Interviewer: The target is a LEA type 2 family protein from Marinimicrobium.

Target sequence: MIQRLRAFALIVLALTTLAGCQSWYNLKEPSVQVTGLRLLPSQGFQQRIAVDLNILNPNDRDLSLRGISYSIDINNIKLLEGASRQVPVLKAYEQTAVTLEVTAGLVEAVRIAEQVMRNGLGQGVDYRLEARLDFTRFLPDMTVIEEGRVPLTR

Starting minibinder: SDVIREGFATVKRAFDLQGNPEVREAALDFLRALERYLGRSPEEEEERLEELRAALRRFREAVEAQ

Co-folded model of the target and the binder:
């Protein structure tokens, strides 16, 4: 009888410690919002575009990134992929402003310019951002997909 | 090469002139000619380049008339 009580107590203790670790596996996905697209000065025939983001960290702890890799489609035209290793710490429960850079090759820039010229500046552009967040401290990578329509400005 | 560079400079100047239908149509004609030039076969180069130069000339004229 006493040995069964000790075994039960050890099993209960083990179960309670496992339940306490569950928060490690419940990392909430950050919310990524594109707030604007800005044309940067051109280099040769490539058009550089700034992608302005707000990233909301809905977690109760700060998130540090090794980097972010990303691709964006503008009006269904896929631009060159990018990566950044200089992403600020995403503070708990806060939004963080982040600016990423993408490049349109010549063919893509021509196609985007044609669509903007046809549709007018006041219509903005559609976008689809796919971003892979590479966290530190053995946290799993997360992929965020954000779609919307924003102004394209200078 | 020079025609493409000048064409993009002209598109940037035309960015604020989209409301003018003559400028907008000339810009679209140039952009279509440029797309055809970029997708050319080698034997088409002279024909597509002449089309692109003609489209750029008309586009610049429309922009400068403003």
């Amino acid at each position: 009888m006493i040995q069964r009580l000790r075994a039960f107590a050890l099993i209960v203790l083990a179960l309670t410690t496992l339940a306490g670790c569950q928060s490690w596996y419940n990392l909430k996905e950050p919310s990524v919002q594109v707030t604007g697209l800005r044309l940067l000065p051109s280099q040769g025939f490539q058009q550089r575009i700034a992608v302005d983001l707000n990233i909301l960290n809905p977690n109760d702890r700060d998130l540090s990134l090794r980097g972010i890799s990303y691709s964006i489609d503008i009006n269904n035209i896929k631009l060159l992929e990018g990566a950044s290793r200089q992403v600020p710490v995403l503070k708990a429960y806060e939004q963080t402003a982040v600016t990423l850079e993408v490049t349109a090759g010549l063919v893509e820039a021509v196609r985007i310019a044609e669509q903007v010229m046809r549709n007018g500046l006041g219509q903005g552009v559609d976008y689809r951002l796919e971003a892979r967040l590479d966290f530190t401290r053995f946290l799993p990578d997360m992929t965020v997909i954000e779609e919307g329509r924003v102004p394209l400005t200078r | 090469s020079d025609v493409i560079r000048e064409g993009f400079a002209t598109v940037k100047r035309a960015f604020d002139l989209q409301g003018n239908p003559e400028v907008r149509e000339a810009a679209l004609d140039f952009l279509r000619a440029l797309e055809r030039y970029l997708g050319r076969s080698p034997e088409e180069e002279e024909e597509r380049l002449e089309e692109l130069r003609a489209a750029l000339r008309r586009f610049r004229e429309a922009v400068e008339a403003q």

Designer: Every structure and every effect on binding discussed here is computed, not measured.

Interviewer: What happens with L to I at position 31 of the binder?

Designer: It gives a large predicted loss. L31, in the binder's second helix, rests against the target's helical A113 and E114, and with isoleucine no reliable binding arrangement emerges. The two are equally large and both hydrophobic, so branching next to the backbone may spoil the fit.

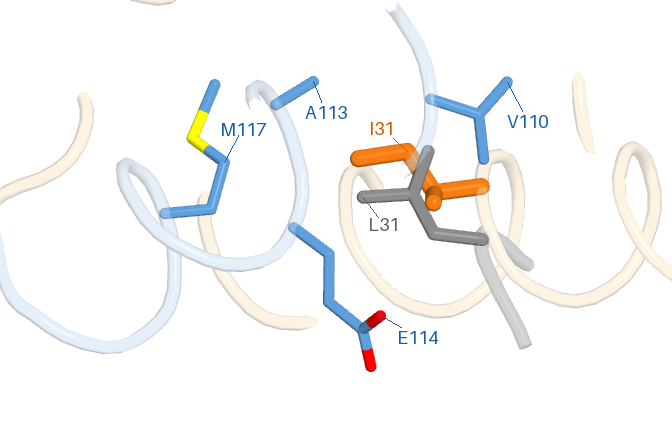
L to I at position 31, with the old side chain gray, the new one orange, and target V110, A113, E114 and M117 blue. Throughout, dashed lines are the polar contacts of just the one model drawn; the text counts only contacts that most of the models share.

Interviewer: And I to Y at position 4?

Designer: That variant is expected to be a far weaker binder than the start. In the first helix, I4 nestles against target F45 and L106, whereas the tyrosine variant cannot be placed with confidence. A bulky ring with a polar tip probably suits this oily patch poorly.

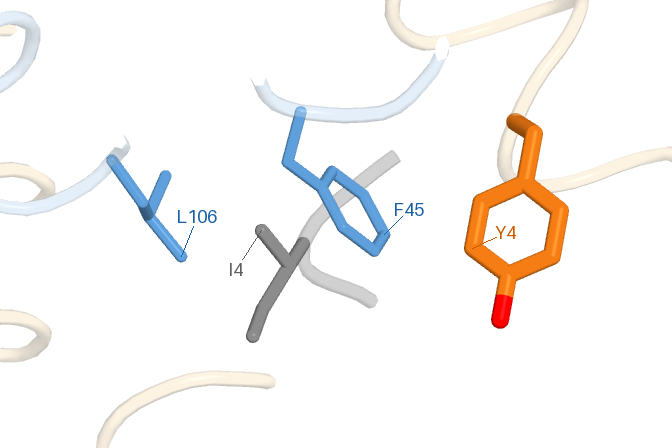
I to Y at position 4, overlaid on the earlier design's pose beside target F45 and L106.

Interviewer: What about L to E at position 31?

Designer: It is predicted to weaken binding greatly. Leucine's contact with target A113 and E114 gives way to an uncertain complex. Glutamate would likely bury a negative charge beside the target's negative E114.

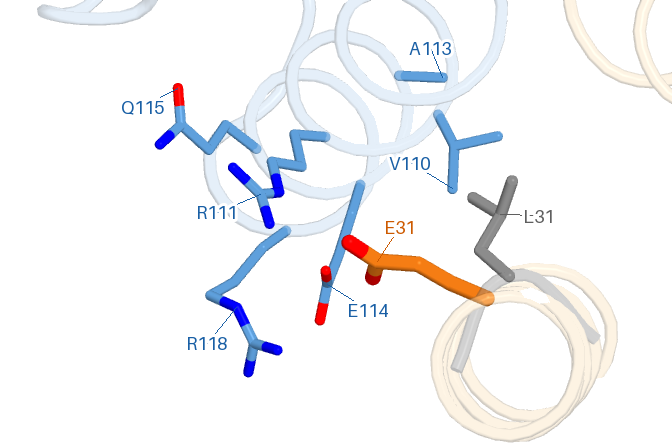
L to E at position 31, overlaid on the earlier design's pose near target V110, A113 and E114.

Interviewer: How does F to M at position 15 fare?

Designer: It brings a predicted gain and becomes the running best. In the first helix, F15 lies against target L121 and R154; methionine keeps both and reaches L39 on a target strand. Its flexible chain may settle more easily than a rigid ring. Meanwhile, binder Q18 leaves target L121 and hydrogen bonds to the backbone of M117 instead.

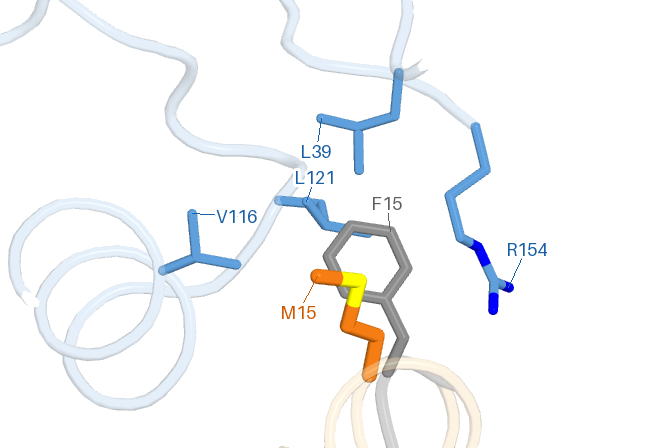
F to M at position 15, with target L39, V116, L121 and R154.

Interviewer: With M15 carried forward, what does A to I at position 14 do?

Designer: The predicted loss is large. A14, in the first helix, only grazes target M117, and isoleucine leaves the binder's placement unresolved. There may be too little room for a branched side chain.

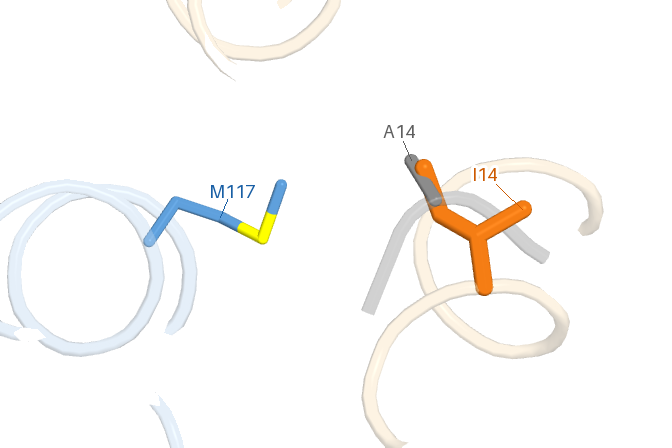
A to I at position 14, beside target M117.

Interviewer: And K to E at position 12?

Designer: This mutation is predicted to strengthen binding, and it joins M15 in the running best. K12, in the first helix, hydrogen bonds through its backbone to target R154. Glutamate instead bonds to S42 in a target loop, at both backbone and side chain, plausibly anchoring that loop. Binder A14 also settles against target M117.

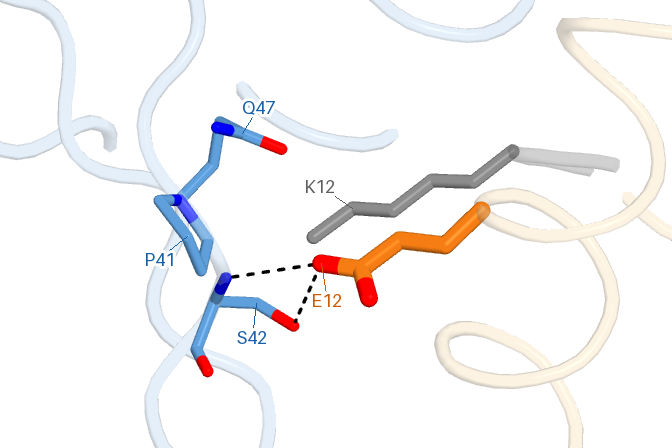
K to E at position 12, with target P41, S42 and Q47.

Interviewer: What comes of L to W at position 28?

Designer: The variant is expected to be a much weaker binder than the running best. From the second helix, L28 lies along target E114, M117 and R118. Tryptophan yields no dependable complex, perhaps because its broad ring cannot fit between the helices.

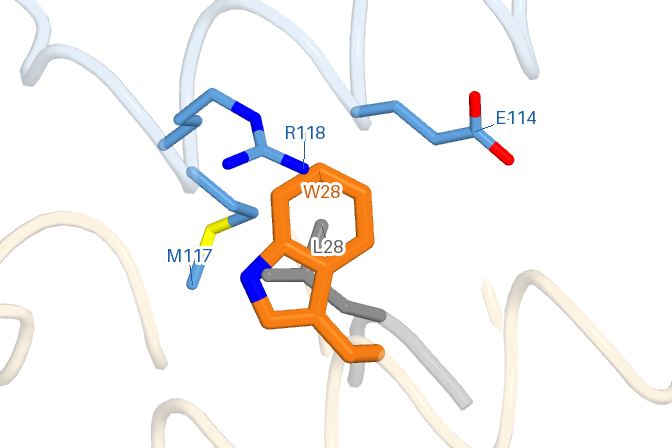
L to W at position 28, with target E114, M117 and R118.

Interviewer: How about A to W at position 14?

Designer: It is predicted to weaken binding sharply. Alanine sits against target M117, while the tryptophan variant finds no convincing placement. Together with the isoleucine result, this suggests the position needs to stay small.

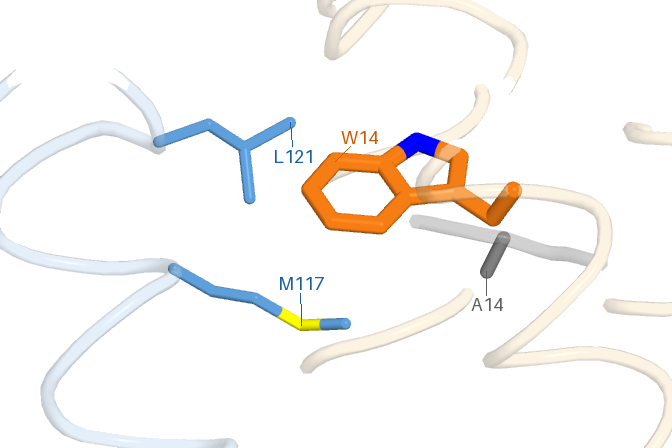
A to W at position 14, near target M117 and L121.

Interviewer: What does D to E at position 2 do?

Designer: Predicted binding is about the same, so D2 stays. Neither residue, at the start of the first helix, keeps any steady contact with the target, and the charge is conserved.

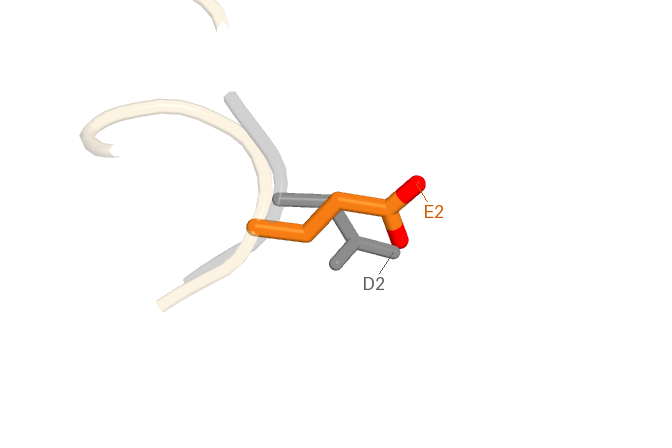
D to E at position 2, with no target residue close enough to draw.

Interviewer: And E to D at position 35?

Designer: Little change is predicted, and E35 remains. Either acid forms a salt bridge from the second helix to target R111. The shorter aspartate avoids the like charge of target E114, but that brings no evident benefit.

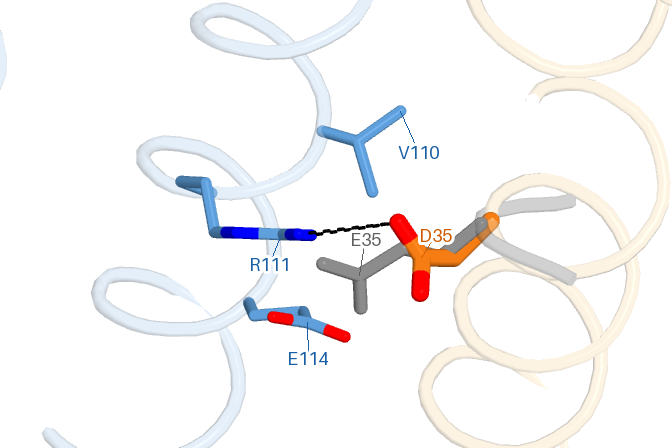
E to D at position 35, with target V110, R111 and E114.

Interviewer: What about L to R at position 49?

Designer: It is expected to bind about as well as the running best, which keeps L49. This third-helix position has no lasting target contact with either residue. Binder A14 loses its packing against target M117, at no apparent cost.

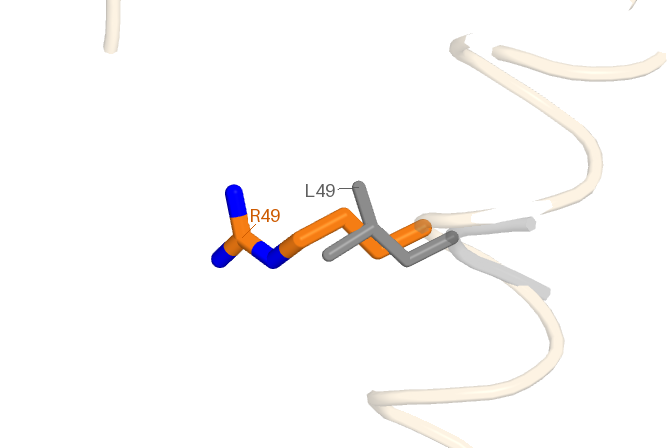
L to R at position 49, with no target residue near enough to show.

Interviewer: How does V to I at position 11 turn out?

Designer: It is neutral for predicted binding, so V11 stays. Valine, in the first helix, brushes target A113, and isoleucine also skims M117. Such light touches probably add little.

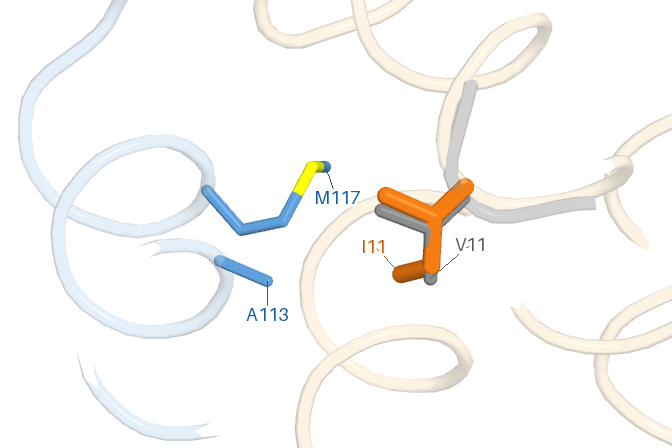
V to I at position 11, beside target A113 and M117.

Interviewer: And L to M at position 38?

Designer: There is no clear predicted gain or loss, and L38 is kept. In the second helix, methionine preserves leucine's contacts with target L106 and V107 and adds V110. Binder E35 also comes to rest on V110 but loses its salt bridge to target R111, so the changes may offset each other.

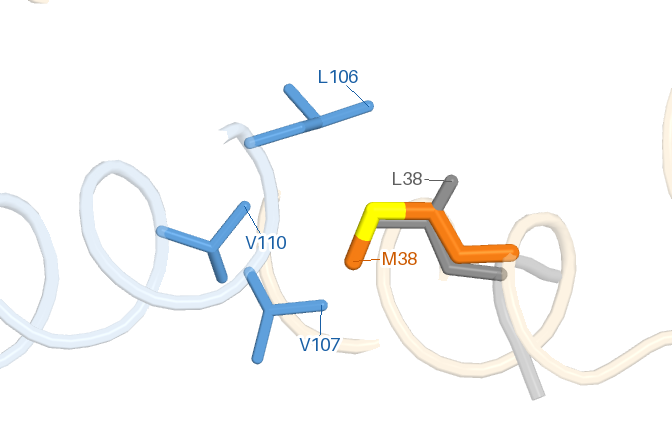
L to M at position 38, with target L106, V107 and V110.

Interviewer: What happens with M to F at position 15, now that E12 is present?

Designer: The reversal gives a predicted loss. In the running best, M15 touches target L39, V116 and R154; phenylalanine touches these plus A113 and M117. The contacts don't explain the result, but methionine is favored with either lysine or glutamate at position 12.

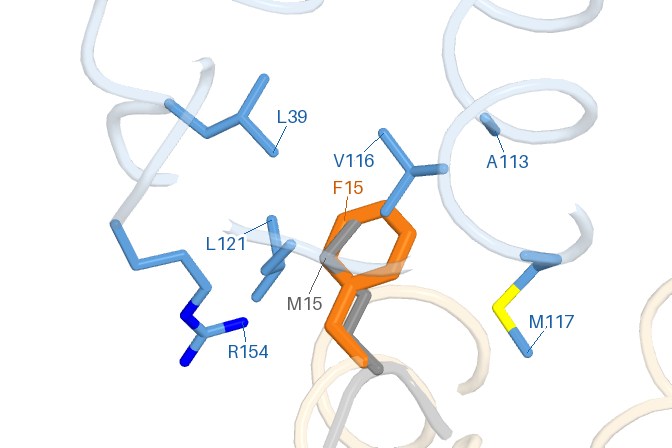
M to F at position 15, with target L39, A113, V116, M117 and R154.

Interviewer: How about E to L at position 12?

Designer: That variant is expected to be a weaker binder. Leucine's side chain cannot hydrogen bond, so the links to target S42 vanish, replaced by a backbone bond to target R154, as with lysine. Binder A14 also loosens from target M117. This supports the idea that glutamate helps by holding S42.

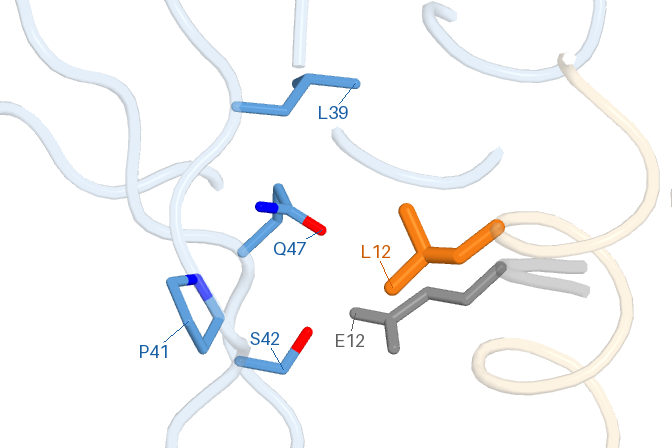
E to L at position 12, with target L39, P41, S42 and Q47.

Interviewer: What does R to K at position 24 do?

Designer: Predicted binding holds steady, and R24 stays. Arginine, in the second helix, leans on target M117, while lysine lies against target R118 and hydrogen bonds to its backbone. These long, positive side chains seem to make an even trade.

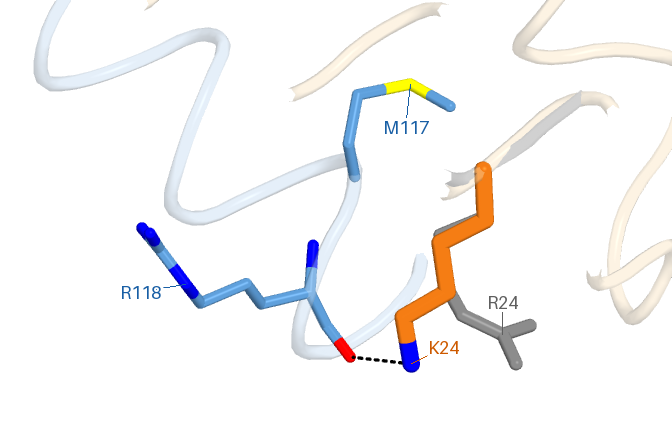
R to K at position 24, beside target M117 and R118.

Interviewer: And D to P at position 16?

Designer: It causes a large predicted loss. D16 forms a salt bridge with target R154, which proline hardly reaches. Proline also lacks a backbone amide hydrogen and may distort the first helix, so both charge and shape could contribute.

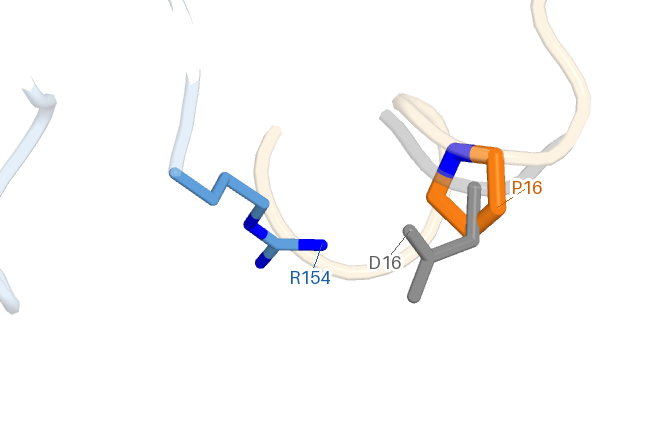
D to P at position 16, beside target R154.

Interviewer: What about L to A at position 28?

Designer: It is predicted to weaken binding severely. Leucine spans target E114, M117 and R118, whereas alanine leaves the complex ill defined. Since tryptophan also fares badly, the site seems to need an intermediate size.

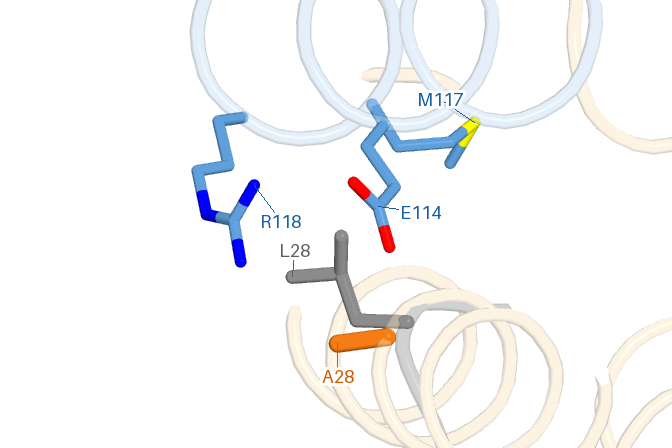
L to A at position 28, overlaid on the earlier design's pose beside target E114, M117 and R118.

Interviewer: Which design is best overall?

Designer: The one combining F to M at position 15 with K to E at position 12. It is expected to be a far stronger binder than the start, and its interface is predicted with confidence.

Final sequence: SDVIREGFATVERAMDLQGNPEVREAALDFLRALERYLGRSPEEEEERLEELRAALRRFREAVEAQ

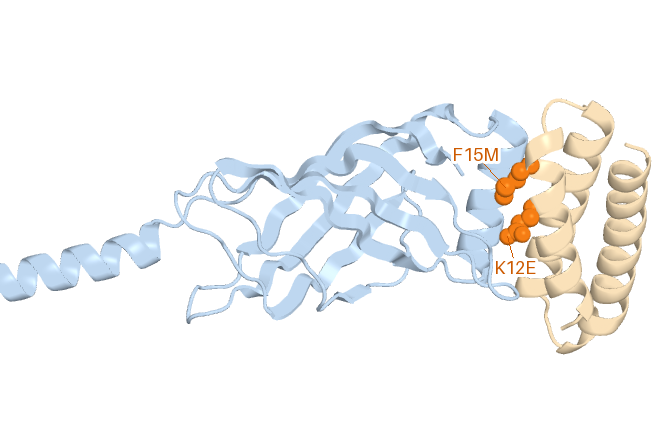
The whole final complex, with the target pale blue, the binder pale orange, and the changed side chains, E12 and M15, as orange spheres.

Interviewer: What does this target want from a binder?

Designer: The predictions favor hydrophobic side chains along the target's helical surface from L106 to R118. Binder I4, F8, L34 and L38 cover the end around target L106 and V110, while binder L31, L28, A27 and A14 continue toward target M117. Shape appears to matter: isoleucine is preferred at position 4, leucine at 28 and 31, and alanine at 14.

Around that core, they favor a flexible methionine at 15, a glutamate at 12 to hydrogen bond with target S42, and an aspartate at 16 to pair with target R154. Binder Q18 bonds to the target's backbone, and either acid at 35 can pair with target R111.

They disfavor bulk at 14, tyrosine at 4, isoleucine or glutamate at 31, much larger or smaller residues at 28, and proline at 16. The conservative swaps at 11, 24, 35 and 38 make little predicted difference, as do the mutations away from the interface at 2 and 49.